Student: The target is an antibiotic biosynthesis monooxygenase from Bacteroidota.

Target sequence: MFAAVYSFKVKEGRDDEFIKAWRELTQFIYSFEGSLGSRLHHEGNGTYLAYAQWPNEEVYDKAGDNLPDEADEWRTLMRDACISITTLHKLELIDDLLKDKPSKKADQ

Starting minibinder: SEEEQEAEIEEVFEEYPANQFGIDIDDEEEAEELLRRYQRLLANASPGLRESRRRLRRRIRDARALLRWIREQAAEQ

Co-folded model of the target and the binder:
């Protein structure tokens, strides 16, 4: 299993636009390109990180070519909302100790 | 030949993968060169290479948007 970690620096005042565009694009990638899913995290000060899972690096490298034209518009909107987009890490999964249903507590 | 054209197009696609965020280039000159390569490949592509031509048109659209974005970032310096 392959994973990629991205860092997004978002332009001041455009966070909601970025999050929406990221979500829409990610749903297309999940539906059309064989992604295993992704998580978006807010690090603070307009910085976001995404952790994305793929079956292998080959599927990851080829992603984008099978997307419908609508996805291209979301990609452009997402990029336009950002000062920078950086691929921080490309990872091979060695061991997986996550629980099947991780708990998120609103008061924590 | 169509086979040679398809192989050339695939080679460029592999050199510059369109991952989930599109073409990953941050250098203006490199992006300009890639756009010209795609445009040349599309102009020379046989009508029978329908899928390759579709992918080239998508890559050209993305490269133009990328180049515009790179230039905007540079102008804000």
């Amino acid at each position: 299993m392959f994973a990629a970690v991205y860092s997004f620096k978002v332009k001041e005042g455009r966070d909601d636009e970025f999050i929406k565009a990221w979500r829409e694009l990610t749903q297309f990638i999940y539906s059309f390109e064989g992604s295993l899913g992704s998580r978006l995290h807010h690090e603070g000060n307009g910085t976001y990180l995404a952790y994305a899972q793929w079956p292998n690096e080959e599927v990851y490298d080829k992603a984008g070519d099978n997307l419908p034209d609508e996805a291209d518009e979301w990609r452009t909107l997402m990029r336009d909302a950002c000062i920078s987009i950086t691929t921080l890490h490309k990872l091979e999964l060695i061991d997986d100790l996550l629980k099947d249903k991780p708990s998120k507590k609103a008061d924590q | 030949s169509e086979e040679e054209q398809e192989a050339e197009i695939e080679e460029v696609f592999e050199e510059y993968p369109a991952n989930q965020f599109g073409i990953d280039i941050d250098d203006e000159e490199e992006a300009e060169e890639l756009l010209r390569r795609y445009q040349r490949l599309l102009a020379n592509a046989s009508p029978g290479l329908r899928e390759s031509r579709r992918r080239l048109r998508r890559r050209i659209r993305d490269a133009r948007a990328l180049l515009r974005w790179i230039r905007e970032q540079a102008a804000e310096q």

Tutor: All structures and effects on binding here come from computed models of the complex, not from measurements.

Student: What does I23L/R59M do?

Tutor: It ranks lower. In the starting binder, loop residue Ile23 only grazes target Arg79, while Arg59, in the third helix, forms a salt bridge with target Asp65. Methionine cannot supply that charge, but the variant has no reliable pose, so the cause is uncertain.

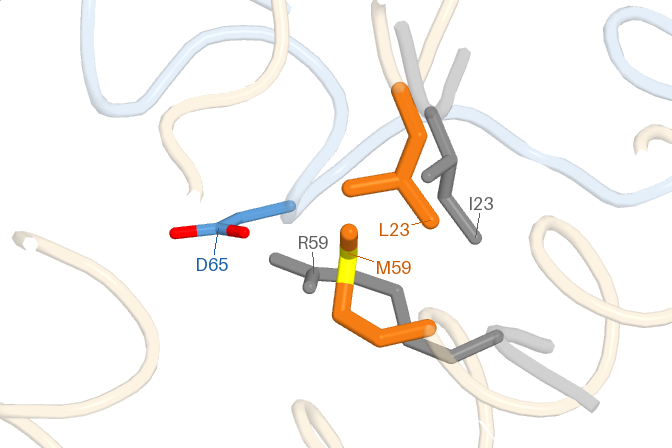
I23L/R59M near target Asp65, with old side chains gray, new ones orange and target residues blue. Dashes in these pictures mark polar contacts in a single prediction; the text counts only contacts that most of the models share.

Student: And R59H/R61N?

Tutor: That ranks far lower. Binder Arg59 pairs with target Asp65, and Arg61, on the same helix, with target Asp69 and Asp72. No dependable complex emerges, though removing positive charge opposite these acids is a plausible cause.

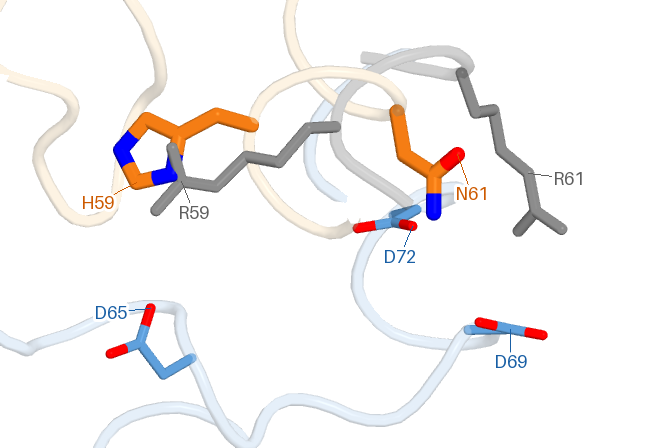
R59H/R61N with target Asp65, Asp69 and Asp72.

Student: How about A18G/A65D?

Tutor: The calculation strongly favors it, and it becomes the parent sequence. Both alanines made only glancing contact. In the binder's loop, Gly18 now forms a backbone hydrogen bond with target Asp61, perhaps through glycine's flexibility. On the helix, binder Asp65 hydrogen-bonds to target Thr76 and pairs with target Arg79. Binder Arg68 also gains a salt bridge to target Asp80. Either substitution could drive the gain.

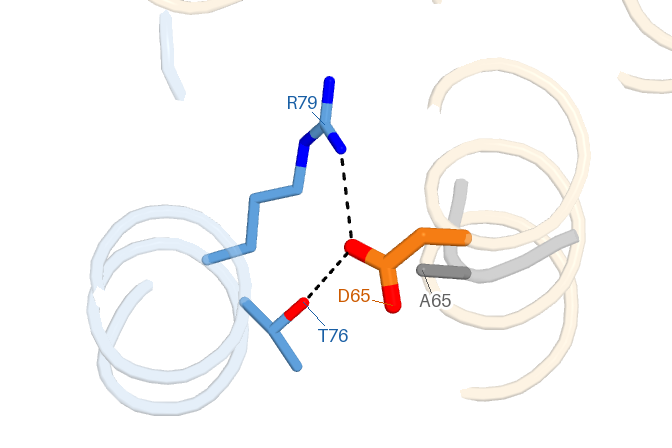
A65D with target Thr76 and Arg79.

Student: What happens with Q20R/D24S/R55N/L66S?

Tutor: It is expected to hurt greatly. In the parent's loop, Gln20 nestles against target Tyr6, Ile29 and Trp54, and Asp24 hydrogen-bonds to target Thr87. On its helix, Arg55 pairs with target Asp65 and Leu66 rests against target Arg79. With all these altered and no trustworthy pose, the loss cannot be traced.

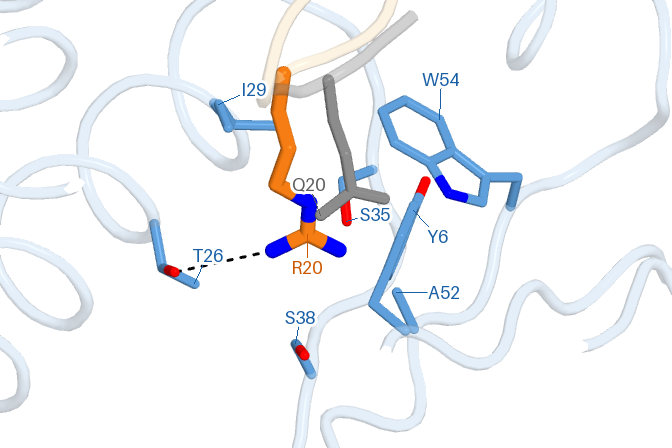
Q20R among target residues including Tyr6, Ile29 and Trp54.

Student: What about N19A/F21W/R59H/R68L?

Tutor: It ranks much lower. Binder Phe21 sits among target Tyr6, Phe8, Trp22, Leu25 and Met78. Tryptophan loses Phe8 and Trp22, suggesting that the larger ring fits less well. Binder Ala19 trades target Tyr60 for Ala63 and Arg75, His59 reduces the salt bridge with target Asp65 to a hydrogen bond, and Leu68 gives up target Asp80.

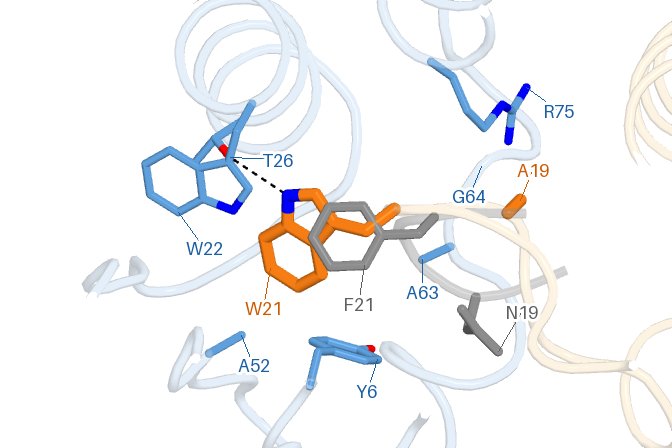
F21W and N19A near target Tyr6, Trp22, Ala63 and Arg75.

Student: And Q20E/I23F/L66P/Q73K?

Tutor: This is strongly disfavored, and the binder cannot be placed reliably. Proline probably disrupts the helix where binder Leu66 met target Arg79. Lysine puts a positive charge where binder Gln73 hydrogen-bonded to target Lys11. The loop substitutions, facing target Trp54 and Arg79, may contribute too.

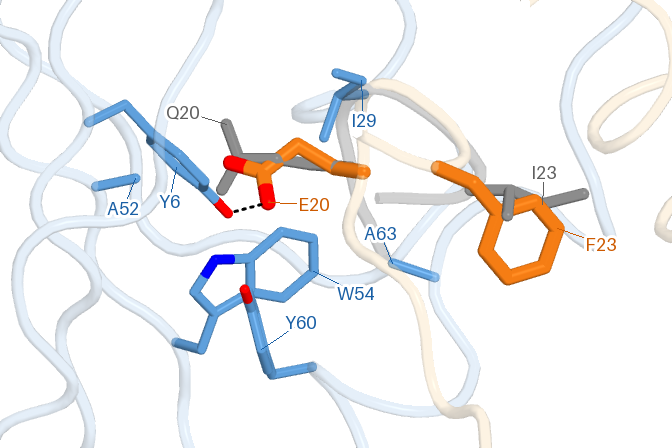
Q20E and I23F near target Tyr6, Ile29, Trp54 and Tyr60.

Student: How does N19G/Q20D/D62N/I70L fare?

Tutor: It ranks higher and becomes the parent sequence. Binder Asn19 leaned against target Tyr60, whereas Gly19 bonds to it backbone to backbone. The shorter Asp20 leaves target Ile29 but hydrogen-bonds to Tyr6 as well as Trp54, whose rings carry donors suited to a carboxylate. Binder Asn62 replaces salt bridges to target Arg75 and Arg79 with hydrogen bonds, and position 70 stays out of steady contact. The gain belongs to the set.

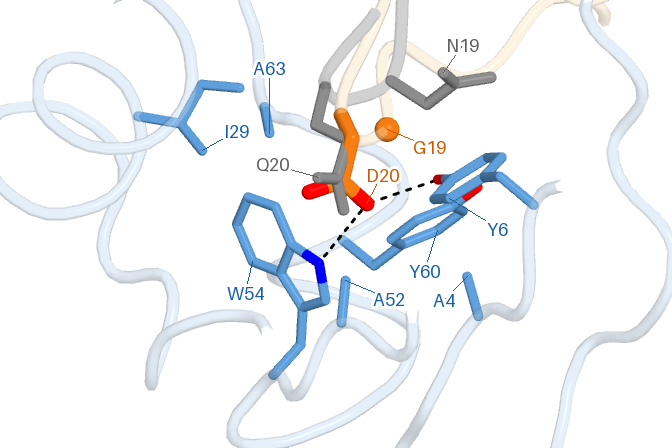
Q20D and N19G with target Tyr6, Trp54 and Tyr60.

Student: What does D20E/R59F give?

Tutor: A large drop in rank. Binder Glu20 keeps the hydrogen bonds to target Tyr6 and Trp54, but Gly18 and Gly19 lose their backbone bonds, so the extra length may displace the loop. Binder Phe59 also merely brushes target Asp65, where arginine made a salt bridge.

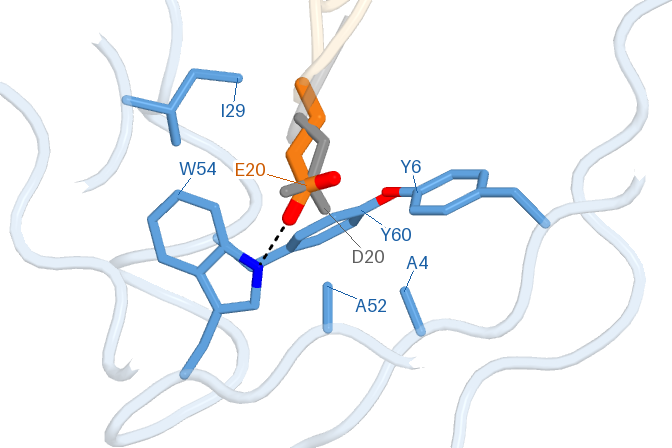
D20E near target Tyr6, Ile29, Trp54 and Tyr60.

Student: And G19S/D20P/Q39E/D65S?

Tutor: The calculation disfavors it heavily. Binder Ser19 loses the backbone bond to target Tyr60. Pro20 lies against target Tyr6 and Trp54 but has no polar side chain to bond with them. Binder Ser65 still reaches target Thr76 and Arg79, though without charge pairing. Position 39, in the second helix, makes no lasting contact either way.

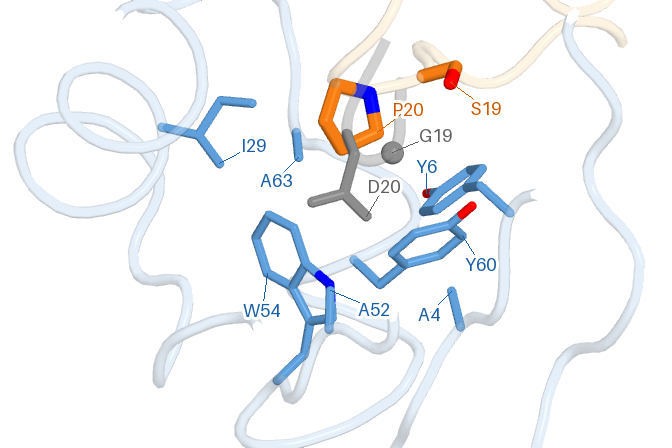
D20P and G19S near target Tyr6, Trp54, Tyr60 and Ala63.

Student: What about R54F/R58D on the third helix?

Tutor: They are expected to hurt badly. Binder Arg54 hydrogen-bonded to target Asn66 and the Asp65 backbone, while phenylalanine hardly makes contact. Binder Arg58 bonded to the backbone of target Leu67 and paired with Asp69 and Asp72. Aspartate loses all that and sits near target Asp69, probably turning attraction into repulsion.

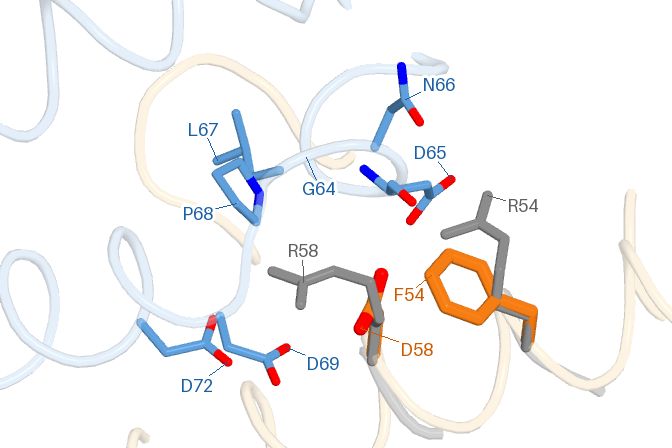
R58D/R54F beside target Asp65, Asn66, Leu67, Asp69 and Asp72.

Student: How about R54E/R59H/E72R/E76D?

Tutor: The rank falls sharply, and the pose is too uncertain to read. Binder Arg54 and Arg59 both engaged target Asp65, so an acid and a mostly neutral histidine seem poor replacements. E76D shortens the partner of target Lys11. E72R could relieve repulsion from target Asp80, but any benefit is hidden.

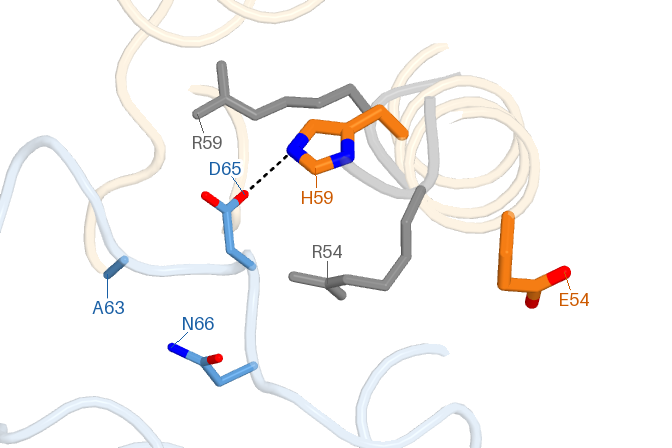
R54E and R59H near target Ala63, Asp65 and Asn66.

Student: What follows from G18A/D20Q/N62D/D65A?

Tutor: Restoring those starting residues ranks far lower. Binder Ala18 loses the backbone bond to target Asp61, Gln20 the hydrogen bonds to target Tyr6 and Trp54, and Ala65 the polar links to target Thr76 and Arg79. Binder Asp62 regains its salt bridges to target Arg75 and Arg79, but they do not compensate. Gly19 and Leu70, both retained, cannot sustain the gains alone.

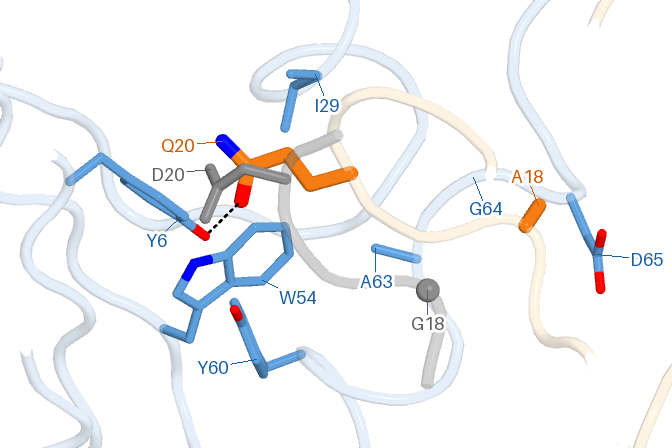
D20Q and G18A near target Tyr6, Trp54, Ala63 and Gly64.

Student: And G19V/I25E/D65R/L66Y?

Tutor: It is strongly disfavored. Binder Val19 gains nonpolar contact with target Ile29 and Trp54, but the backbone bonds to target Tyr60 and Asp61 disappear, as does binder Asp20's bond to Trp54. The added bulk seems to reposition the loop. Binder Arg65 pairs with target Glu73 instead of Arg79, Tyr66 still touches target Arg79, and position 25 remains out of steady contact.

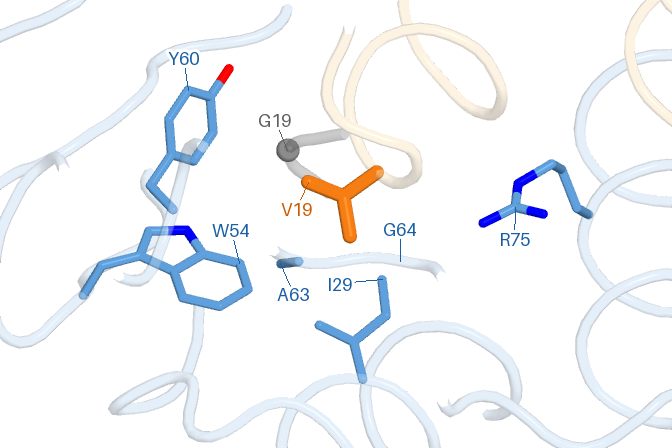
G19V among target Ile29, Trp54, Tyr60 and Ala63.

Student: What does G19H/D20E/N62R/Q73R do?

Tutor: It ranks much lower despite new interactions. Binder His19 hydrogen-bonds to target Tyr60, but its backbone bond moves to Ala63, and Glu20 no longer bonds to target Trp54. Binder Arg62 finds target Asp65 and Asp72, yet lies near the positive Arg75 that asparagine bonded. Binder Arg73 loses the bonds to target Lys11 and the Ile83 backbone.

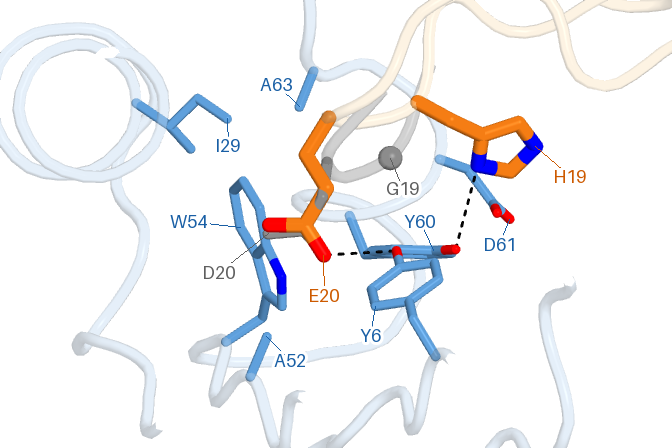
D20E and G19H near target Tyr6, Trp54, Tyr60 and Ala63.

Student: How does E72K/Q73D compare?

Tutor: It is expected to hurt substantially. Binder Lys72 removes a like-charge encounter with target Asp80 but finds no steady partner, and binder Arg68 loses its salt bridge there. Binder Asp73 drops glutamine's bonds to target Lys11 and Ile83, perhaps because it is shorter and cannot donate a hydrogen bond.

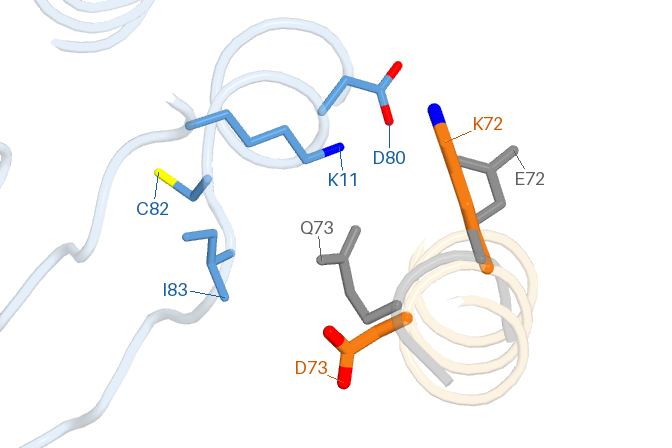
Q73D/E72K with target Lys11, Asp80, Cys82 and Ile83.

Student: And D65E/L66A?

Tutor: That pair ranks far lower. Binder Glu65 keeps target Thr76 but loses the Arg79 salt bridge and approaches target Asp80, so length appears to matter along with charge. Binder Ala66 scarcely reaches target Arg79, and Asn62 loses its bond to that residue too.

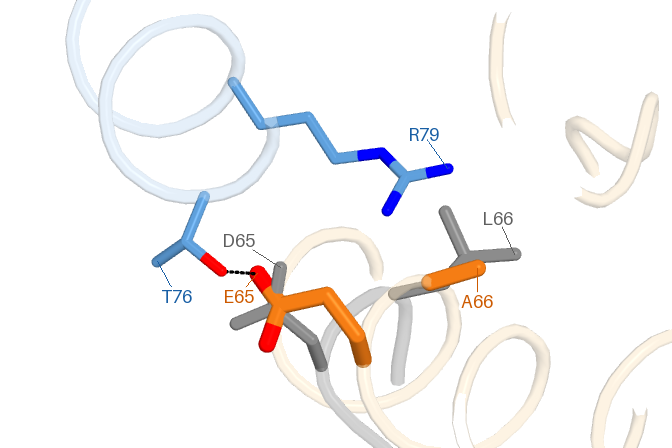
D65E/L66A with target Thr76 and Arg79.

Student: What about R55L/L66A?

Tutor: The calculation disfavors it by a wide margin. Binder Leu55 still touches target Asp65 but cannot form a salt bridge, and Ala66 again retreats from target Arg79. Binder Phe21 also leaves target Tyr6 and Phe8, a distant shift the local contacts do not explain. L66A is common to this step and the previous one, but is never tested alone.

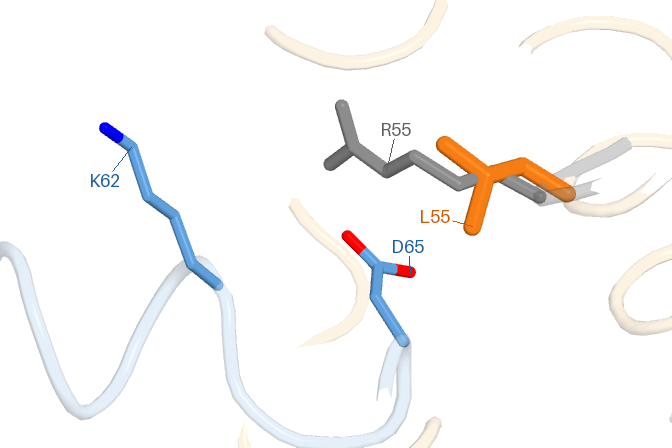
R55L near target Lys62 and Asp65.

Student: What happens with D20I/R61E?

Tutor: It ranks lower. Binder Ile20 leaves target Tyr6 and Trp54 for a site including Leu25, Ile29 and Leu67, and Gly19 loses its backbone bond. Binder Glu61 forfeits the salt bridges to target Asp69 and Asp72. The new nonpolar contacts may cushion these losses, though they do not cancel them.

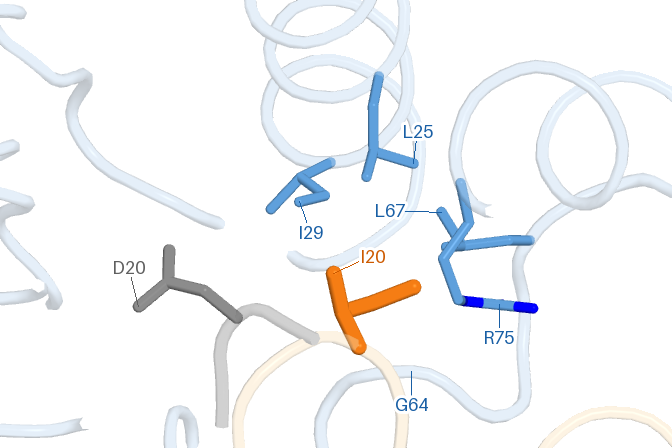
D20I near target Leu25, Ile29 and Leu67, with the old binder laid onto the new pose.

Student: And G19Y/F21I/W69D/Q73H?

Tutor: It is expected to hurt severely, and no credible pose remains. The binder loses the Phe21 ring from the target's hydrophobic pocket, and also Trp69, which covered target Arg79, Cys82, Ser84 and Ile85 and bonded to the backbone there. Gly19 and Gln73, partners of target Tyr60 and Lys11, change too, so no single cause stands out.

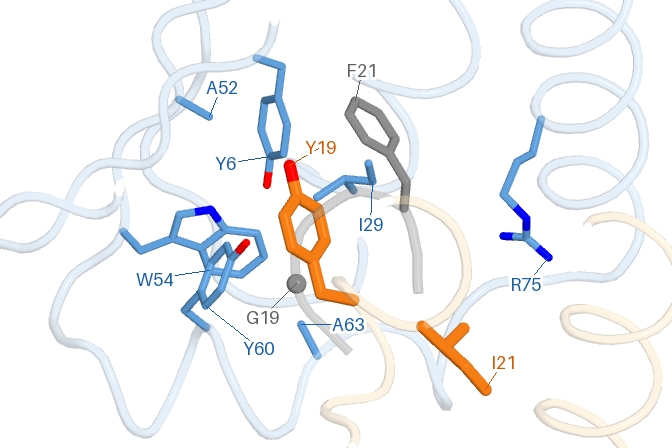
F21I and G19Y near target Tyr6, Trp54 and Tyr60, with the variant laid onto the earlier design's pose.

Student: Which design ranks highest overall?

Tutor: The one combining A18G/A65D with N19G/Q20D/D62N/I70L. It ranks far above the start, and its predicted interface is confident.

Final sequence: SEEEQEAEIEEVFEEYPGGDFGIDIDDEEEAEELLRRYQRLLANASPGLRESRRRLRRRIRNARDLLRWLREQAAEQ

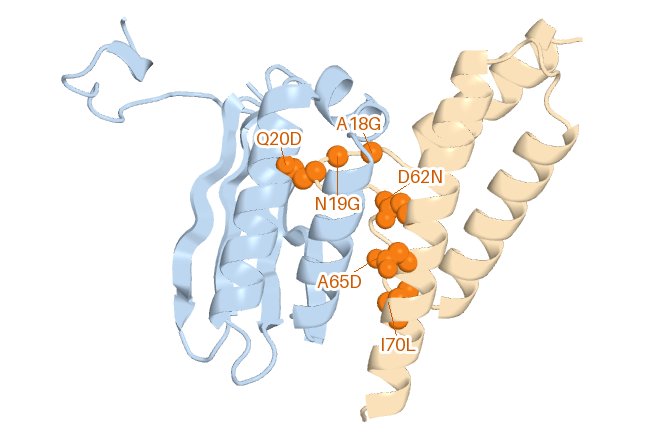
The whole final complex, with the target pale blue, the binder pale orange and side chains that differ from the start as orange spheres.

Student: So what does this target want from a binder?

Tutor: The predictions favor a close-fitting loop and a helix matched to the target's charges, although every step combines substitutions, so individual preferences are inferences. In the binder's loop, they favor glycines at 18 and 19 for backbone bonds to target Asp61 and Tyr60, a short aspartate at 20 for target Tyr6 and Trp54, and phenylalanine at 21 among target Tyr6, Phe8, Leu25 and Met78.

Along the binder's helix, they favor arginines at 54, 55, 58, 59 and 61, facing the acidic stretch of target Asp65, Asp69 and Asp72. Further on, binder Asn62, Asp65, Leu66 and Trp69 surround target Arg79 with polar and nonpolar contacts. Binder Arg68 pairs with target Asp80, while Gln73 and Glu76 engage target Lys11.

The calculation disfavors variants that add bulk to the loop glycines, lengthen the aspartates at binder positions 20 and 65, shrink Leu66, replace the aromatic anchors, or neutralize or reverse the arginines. New contacts are not expected to help simply by being there, especially when they displace well-placed polar ones.